# Mutating a nanobody against a bacterial HPt domain-containing protein

The target is a bacterial HPt domain-containing protein: MTTINHNRLNSILLLSVKNKPQILQMLQNLINNAPQHIALLNQFVVAEQTEQARQLLHKVRGSFATIGADELAKQALILEDQLAAVSAIAPEAIQPFIALYQQSCSELQTVVNSHASQPCEPTEKLDLNNLHRLLLTQNMQACNVVLQGNTELKQLLPEKQAALFFHLVASLDFAAAARLLQDHLPTGTLGK

The starting nanobody, numbered sequentially along its chain, is: QVQLVESGGGLVQTGGSLRLSCAASGRTSSINDMGWFRQAPGKEREFVSSIDLDDGYTFYANSVKGRFTISRDNAKNTVYLQMNSLKAEDTAVYYCAALTDFDDPDGDIIFRIYWGQGTQVTVSS

A model of the two together, with the target as the first chain:
């Protein structure tokens, strides 16, 4: 069962190639904040701090609706409305929401991991064969690879050719960028 | 806080052209990117094209590259999609989208996407 609308989330990531790293960081922050939010929600419900519980649910609803977690947002609204109508709810009443919250974050983590160009290493090694393949197949991930490998590409290509290469990639002329790599890198640099 | 209004859709023959417009209003200074998506009956919404409003770089889906051109008029807060060499497969509702950012009360940066109402494009033989 999927709790994240992957098409909508991918739409956000596709709309802004330049902001993709910041969007991925926002998604990771949403994931990382969930344990604290769950702990606070439990505390607020047990202590009958209904306004604080409602404010937290409102924040979670707004954030997760934006990124396509529609069922989580719907359940948050239902709980917000219940807390507005009564001064307290049983702690058991929020457990299905908490489970859905955890599941939604687990699915979101999978999406974040699948879109990361693997920046877990500060200096990710440029894979020229992978870049060439991405360019030949018109894959938008080529933009991310070029961005992360900028310094290495400047060292591998003559200055004029590096500037042209970056321009071609930014213009999405990936076929021309692929030809430029093939033509101007040292013989044997690109495999098959 | 951002409103998007599309126009320019309609009926056109295969091989014809249409130009879509999307006017943004409201808090337009927060818009980072604008673009177009489309949804054919019974299919999921798919990316068509986008433009970065800071540096003007454009991106296109493979299925439309070479036939469609996105452009902008920042003075009018409007983006355009010039669609040439239209095919039956291009029949869809076309949606304008805008990506914005804002700070939430905790100081986190949140990105938000806004959608227009959509405009129908129908390509007939």
């Amino acid at each position: 069962m999927t709790t994240i609308n992957h098409n909508r989330l991918n739409s956000i990531l596709l709309l802004s190639v330049k902001n993709k790293p910041q969007i991925l960081q926002m998604l990771q922050n949403l994931i990382n904040n969930a344990p604290q939010h769950i702990a606070l929600l439990n505390q607020f419900v047990v202590a009958e701090q209904t306004e604080q519980a409602r404010q937290l649910l409102h924040k979670v609803r707004g954030s997760f609706a934006t990124i396509g977690a529609d069922e989580l947002a719907k359940q948050a609204l239902i709980l917000e409305d219940q807390l507005a109508a009564v001064s307290a709810i049983a702690p058991e009443a929020i457990q299905p929401f908490i489970a859905l919250y955890q599941q939604s974050c687990s699915e979101l983590q999978t999406v974040v991991n699948s879109h990361a160009s693997q920046p877990c290493e500060p200096t990710e090694k440029l894979d020229l064969n992978n870049l060439h393949r991405l360019l030949l197949t018109q894959n938008m991930q080529a933009c991310n690879v070029v961005l992360q490998g900028n310094t290495e590409l400047k060292q591998l290509l003559p200055e004029k050719q590096a500037a042209l290469f970056f321009h071609l990639v930014a213009s999405l002329d990936f076929a021309a960028a692929a030809r430029l790599l093939q033509d101007h890198l040292p013989t044997g640099t690109l495999g098959k | 806080q951002v409103q998007l209004v599309e126009s320019g859709g309609g009926l056109v023959q295969t091989g014809g052209s249409l130009r879509l417009s999307c006017a943004a209003s409201g808090r337009t200074s927060s818009i980072n990117d604008m673009g177009w998506f489309r949804q054919a009956p019974g299919k999921e919404r798919e990316f068509v094209s986008s433009i970065d409003l800071d540096d003007g770089y454009t991106f296109y889906a493979n299925s439309v590259k070479g036939r469609f051109t996105i452009s902008r008029d920042n003075a009018k807060n409007t983006v355009y999609l010039q669609m040439n060499s239209l095919k039956a497969e291009d029949t869809a509702v076309y949606y304008c989208a805008a990506l914005t950012d804002f700070d939430d009360p905790d100081g986190d940066i949140i990105f938000r996407i806004y959608w227009g109402q959509g405009t129908q494009v129908t390509v007939s033989s």

Every structure and outcome here is computed rather than measured, with each effect judged by comparing one predicted interface with another.

## The CDR1 and CDR3 contacts

Design 1 introduces p.Asp33Arg/p.Gly35Ala into CDR1 and is predicted to destabilize the complex severely. In the starting binder, Asp33 hydrogen-bonds to target Ser16 and Asn19, while Gly35 grazes target Leu15. The mutant cannot be placed reliably on the target, so its contacts are unknown. Reversing the charge may disrupt the hydrogen bonds, and either larger residue could crowd the site. The starting sequence remains the incumbent, the best design so far.

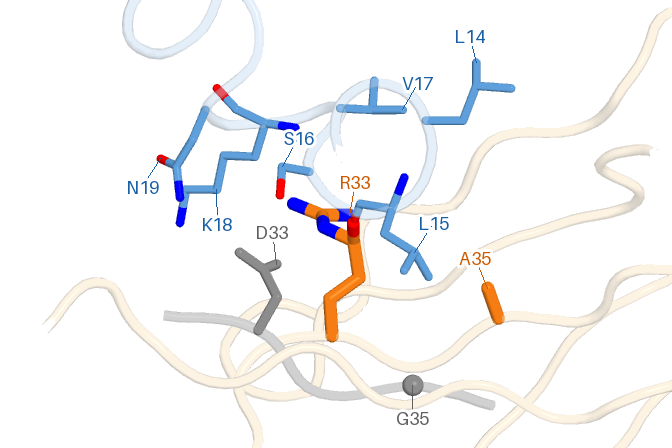
The p.Asp33Arg/p.Gly35Ala mutations beside target Leu15, Ser16 and Asn19, with old side chains gray, new ones orange and target residues blue. Each close-up shows one of several predicted models, with close polar atoms joined by dashes; the text goes by what most predictions agree on, which may be fewer bonds.

Design 2 carries p.Phe111Tyr/p.Ile113Lys in CDR3, and computed binding goes down sharply. The incumbent's Phe111 rests against target Asn19, Gln22, Ile23 and Met26, and its Ile113 against target Ile12 and Leu15. No dependable pose emerges for the mutant. Placing a charged lysine against aliphatic side chains is plausibly more costly than adding a hydroxyl to a ring, although this pair does not separate the effects.

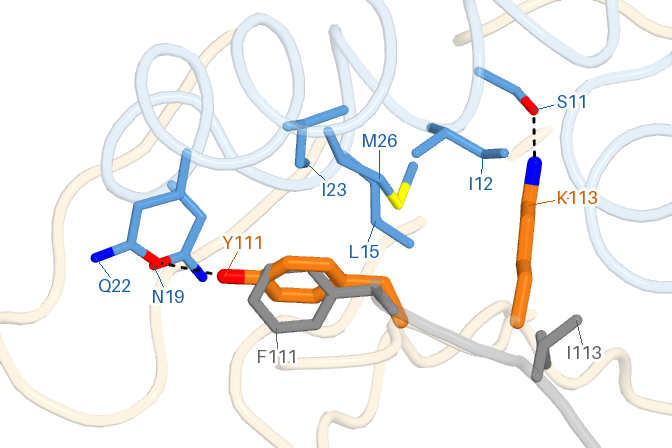
The p.Phe111Tyr/p.Ile113Lys mutations with target Ile12, Leu15, Ile23 and Met26.

With p.Asp33Trp/p.Asp106Tyr, design 3 is less likely to bind, by the model. Aromatic rings replace both the carboxylate that hydrogen-bonds to target Ser16 and Asn19 and the one, in CDR3, that forms a salt bridge with target Lys59. The resulting pose is uncertain, but losing either polar interaction could account for the decline.

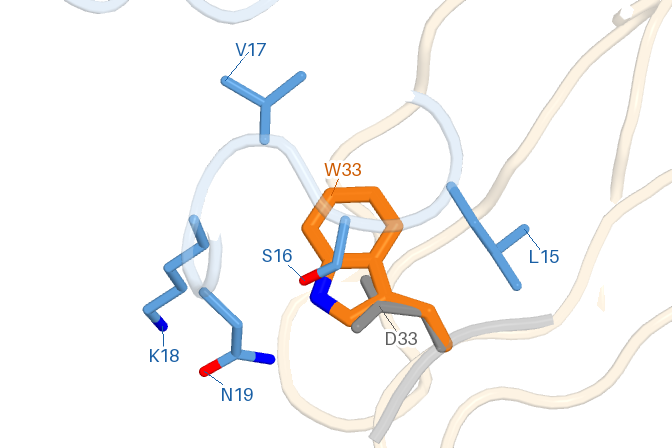
The p.Asp33Trp mutation near target Leu15, Ser16 and Asn19.

## CDR2 and the neighboring loops

Design 4 makes the single CDR2 mutation p.Thr58Arg, which is predicted to be neutral. Neither threonine nor arginine holds a consistent contact with the target in this comparison, although the binder shifts its position. A long, charged side chain is presumably tolerated because it can stay in solvent. The mutation is not kept.

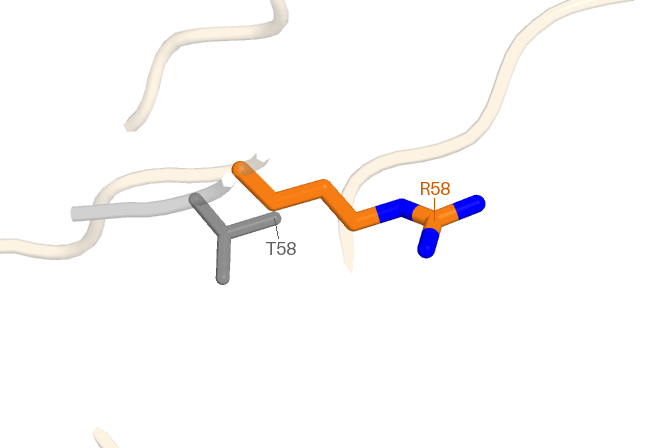
The p.Thr58Arg mutation, with no target residue near enough to be drawn.

Design 5 combines p.Asp55Glu/p.Arg112Gln and is expected to enhance affinity. In CDR2, Asp55 has a salt bridge to target Lys18, whereas Glu55 finds no regular partner here. In CDR3, Arg112 lies against target Thr66, which Gln112 only brushes. These local losses do not explain the gain. The pose also shifts, however, bringing binder Ile110 against Thr66, so the benefit may be indirect. Both mutations pass into the new incumbent.

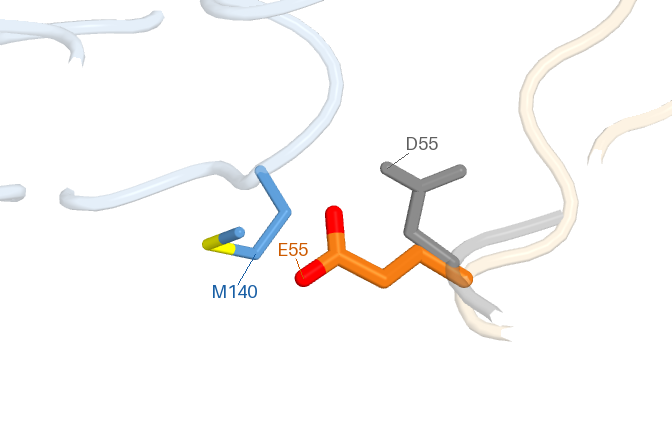
The p.Asp55Glu mutation, shown with target Met140.

In design 6, p.Asp33Asn/p.Tyr57Asn is predicted to be deleterious. Binder Asn33 preserves the aspartate's hydrogen bond to target Ser16, and it adds packing against target Leu15 and a hydrogen bond to that residue's backbone. In CDR2, however, Tyr57 lies against target Met140, Cys143 and Asn144, and the smaller Asn57 gives up this contact. Either the lost aromatic surface or the lost charge at position 33 could be responsible, and the incumbent stays.

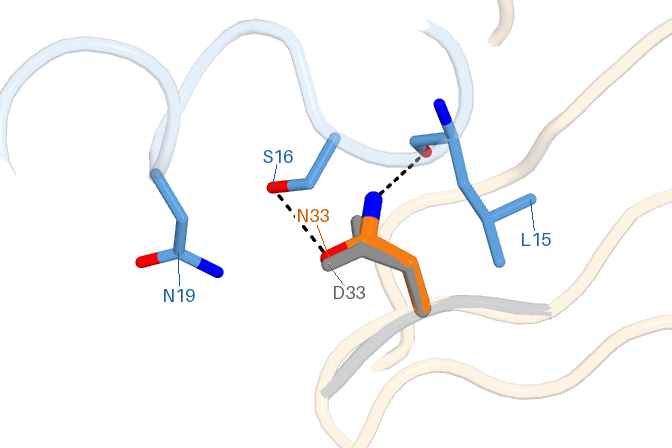
The p.Asp33Asn mutation beside target Leu15, Ser16 and Asn19.

## CDR3 along the target helices

Design 7, p.Ile113Pro, is expected to reduce affinity. The incumbent's Ile113 spans target Ser11, Ile12 and Leu15, but proline reaches only Ile12, and the binder moves. Proline folds its side chain back onto the backbone and restricts the loop's conformation, so reduced hydrophobic coverage and altered geometry are both reasonable explanations. Isoleucine is retained.

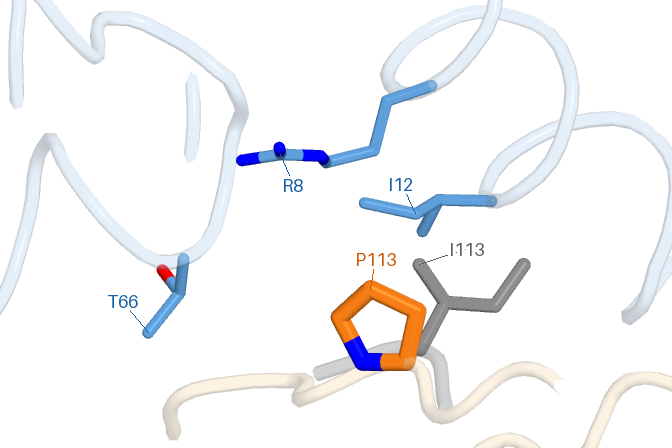
The p.Ile113Pro mutation with target Arg8, Ile12 and Thr66.

Design 8 introduces p.Asp108Gln, and computed binding goes up. Binder Asp108 has no lasting contact with the target, whereas Gln108 settles against target Asn29. Nearby, binder Pro105 gains contact with target Lys59. Glutamine is longer than aspartate and uncharged, which probably lets it reach the helix at a lower cost in displaced water. The gain belongs to this mutation alone, and the design becomes the incumbent.

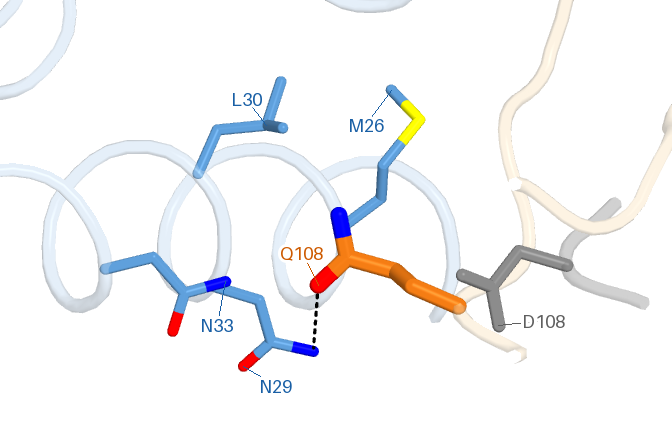
The p.Asp108Gln mutation alongside target Met26, Asn29, Leu30 and Asn33.

The pair p.Leu99Ile/p.Ile110Asn makes design 9 far less likely to bind, by the model. Binder Ile99 keeps the leucine's contact with target Leu15 and adds target Ile12, but Asn110 abandons the isoleucine's packing against target Met26 and Thr66. As the pose shifts, binder Asp33 meets target Leu15 and binder Phe102 meets target Ser16 and Asn19, while binder Pro105 and Asp106 both lose target Lys59. The new contacts apparently cannot repay the lost hydrophobic packing and salt bridge, and neither mutation is kept.

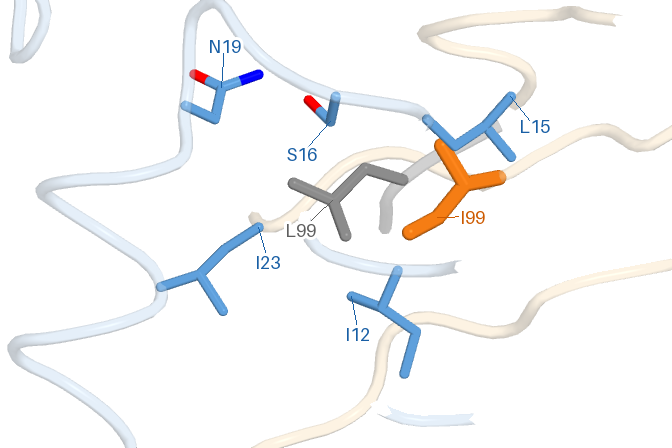
The p.Leu99Ile mutation among target Ile12, Leu15, Ser16, Asn19 and Ile23.

Design 10 carries only p.Asp106Thr and is predicted to be strongly deleterious. Binder Asp106 both lies against target Lys59 and pairs with its positive charge. Neutral threonine scarcely reaches the lysine, and binder Pro105 loses it too. A new contact between binder Phe59 and target Asn144 does not compensate. This single mutation suggests that the salt bridge anchors this stretch of CDR3.

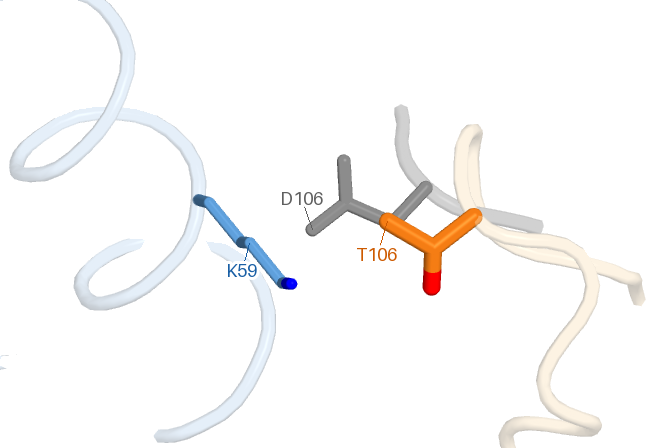
The p.Asp106Thr mutation opposite target Lys59.

## The surfaces around target Leu15, Lys18 and Met26

In design 11, p.Asp52Glu/p.Ala97Phe is expected to reduce affinity greatly. Asp52 in CDR2 forms a salt bridge with target Lys18, and Ala97 at the base of CDR3 touches target Leu15. The model finds no convincing arrangement for the mutant. Glutamate preserves the charge, whereas phenylalanine puts a whole ring where a methyl group fits, so crowding is the likelier cause. The longer acid may also contribute.

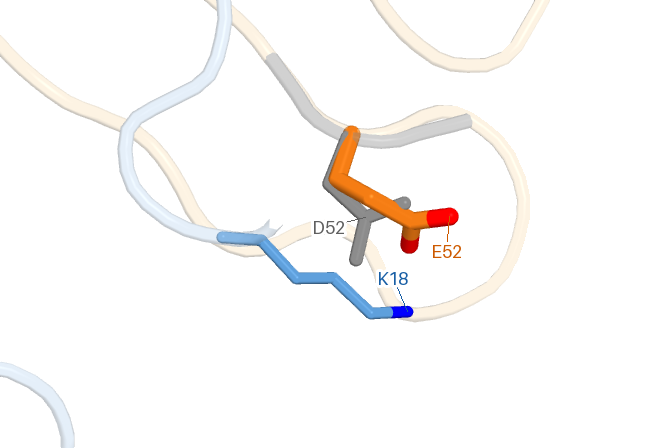
The p.Asp52Glu mutation near target Lys18.

Design 12 brings p.Phe102Tyr/p.Ile110Met into CDR3 and is predicted to stabilize the complex. Binder Phe102 simply rests on target Thr66, while Tyr102, with its added hydroxyl, hydrogen-bonds to it. Binder Met110 retains the isoleucine's contacts with target Met26 and Thr66 and extends to target Leu30 and Ser63. Its flexible, unbranched chain seems well suited to reaching between helices. Either mutation could supply the gain, and both join the incumbent.

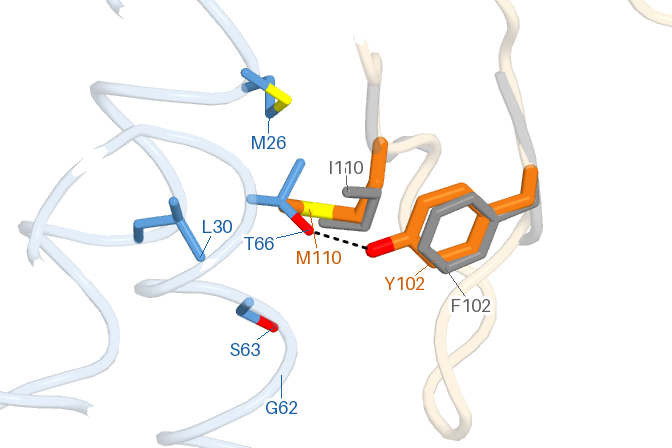
The p.Phe102Tyr/p.Ile110Met mutations with target Met26, Leu30, Ser63 and Thr66.

For design 13, p.Gly35Arg/p.Phe111Tyr, computed binding drops steeply. The incumbent's Gly35 sits just within reach of target Leu15, and its Phe111 covers target Asn19, Gln22, Ile23 and Met26. Without a trustworthy mutant pose, the cause can only be inferred. Arginine would force bulk and charge next to the leucine, and the decline with alanine in design 1 is also consistent with limited room at position 35.

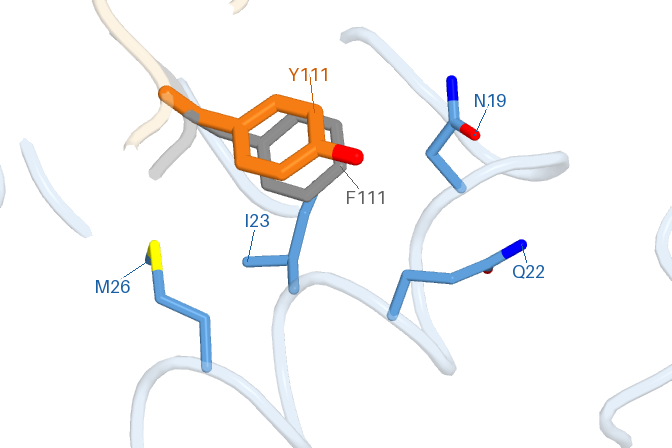
The p.Phe111Tyr mutation beside target Asn19, Gln22, Ile23 and Met26.

Design 14, p.Tyr57Glu/p.Met110Gln, is predicted to destabilize the complex markedly. Binder Tyr57 has no persistent target contact in this incumbent, and neither does its replacement. Gln110 keeps target Met26 but gives up Leu30, Ser63 and Thr66. The pose shifts, and binder Tyr102 loses its hydrogen bond to Thr66. Glutamine resembles methionine in length but is polar, so this result, like design 9, suggests that position 110 needs a hydrophobic side chain.

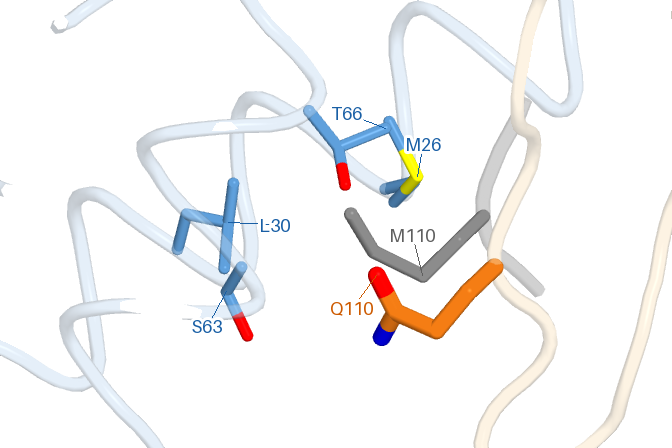
The p.Met110Gln mutation with target Met26, Leu30, Ser63 and Thr66.

Design 15 pairs p.Asp33Gln/p.Ser50Val and is much less likely to bind, by the model. Binder Asp33 hydrogen-bonds to target Ser16 and Asn19, while Ser50 in CDR2 touches target Leu15 and hydrogen-bonds to its backbone. The mutant has no well-defined placement. Valine might seem a good partner for leucine, but it is bulkier than serine and lacks the hydroxyl. Glutamine, meanwhile, changes both reach and charge at position 33, so either mutation may do the damage.

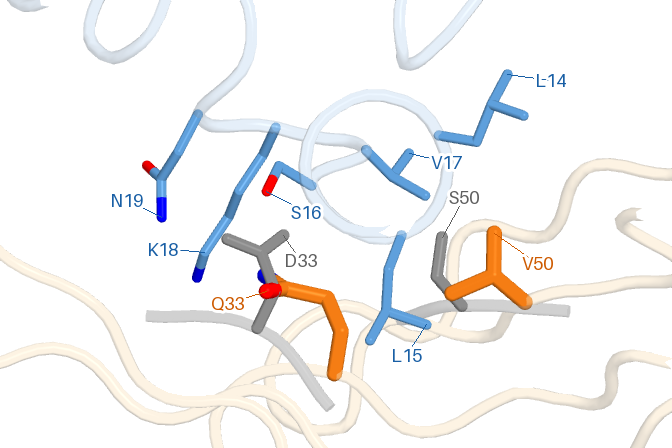
The p.Asp33Gln/p.Ser50Val mutations around target Leu15, Ser16 and Asn19.

In design 16, p.Tyr57Asn/p.Phe111Tyr leaves computed binding essentially unchanged. Neither residue at binder position 57 engages the target consistently, and Tyr111 covers target Asn19, Gln22, Ile23 and Met26 just as phenylalanine does. This apparent tolerance points to p.Ile113Lys and p.Gly35Arg as the likelier causes of the losses in designs 2 and 13. The incumbent is retained.

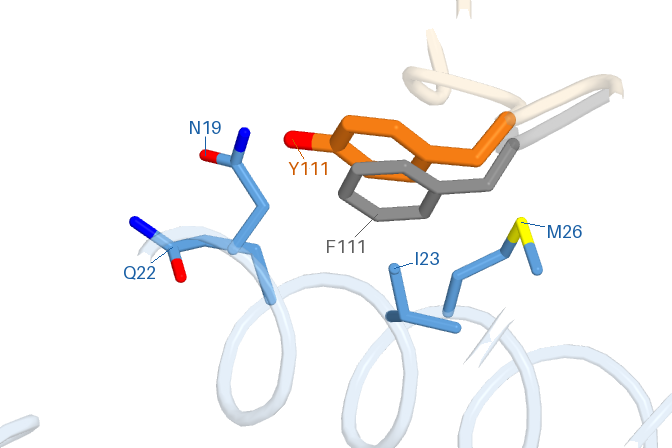
The p.Phe111Tyr mutation against target Asn19, Gln22, Ile23 and Met26.

## The whole interface

The best design overall is design 12, which carries p.Asp55Glu/p.Phe102Tyr/p.Asp108Gln/p.Ile110Met/p.Arg112Gln. Its computed binding is far better than that of the starting nanobody, although the model has only moderate confidence in the interface.

Its sequence is: QVQLVESGGGLVQTGGSLRLSCAASGRTSSINDMGWFRQAPGKEREFVSSIDLDEGYTFYANSVKGRFTISRDNAKNTVYLQMNSLKAEDTAVYYCAALTDYDDPDGQIMFQIYWGQGTQVTVSS

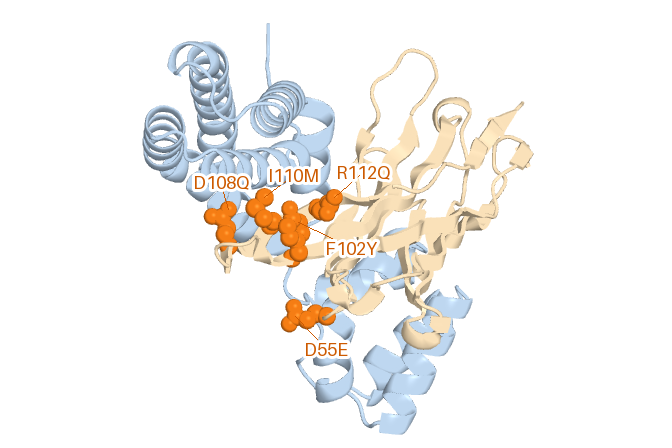
The whole final complex, with the target pale blue, the binder pale orange and the side chains that differ from the start as orange spheres.

The predictions favor a close, largely nonpolar fit around target Leu15, supplied by binder Phe37, Ala97, Leu99 and Ile113. Framework Phe47 and Trp115 extend this surface over target Leu14 and Ser11. Beside it, short polar side chains are preferred: binder Ser50 hydrogen-bonds to the Leu15 backbone, and Asp33 to target Ser16 and Asn19. Every replacement of Asp33 lowers computed binding, though each comes with a second mutation.

The target's lysines are best met by acids. Binder Asp106, facing target Lys59, has the clearest support. Binder Asp52, Asp54 and Glu55 all pair with target Lys18 in the final model, even though Glu55 lacks that contact when first introduced.

Around target Met26 and Thr66, the model prefers a binder with hydrophobic methionine at 110 together with a hydrogen-bonding tyrosine at 102, and it accepts either phenylalanine or tyrosine at 111. It also favors glutamine at 108, which hydrogen-bonds to target Asn29 in the final complex.

The predictions argue directly against threonine at binder position 106 and proline at 113. Less directly, since the evidence comes from paired mutations, they discourage added bulk at 35, 50 and 97, polar amides at 110, and a positive charge at 113.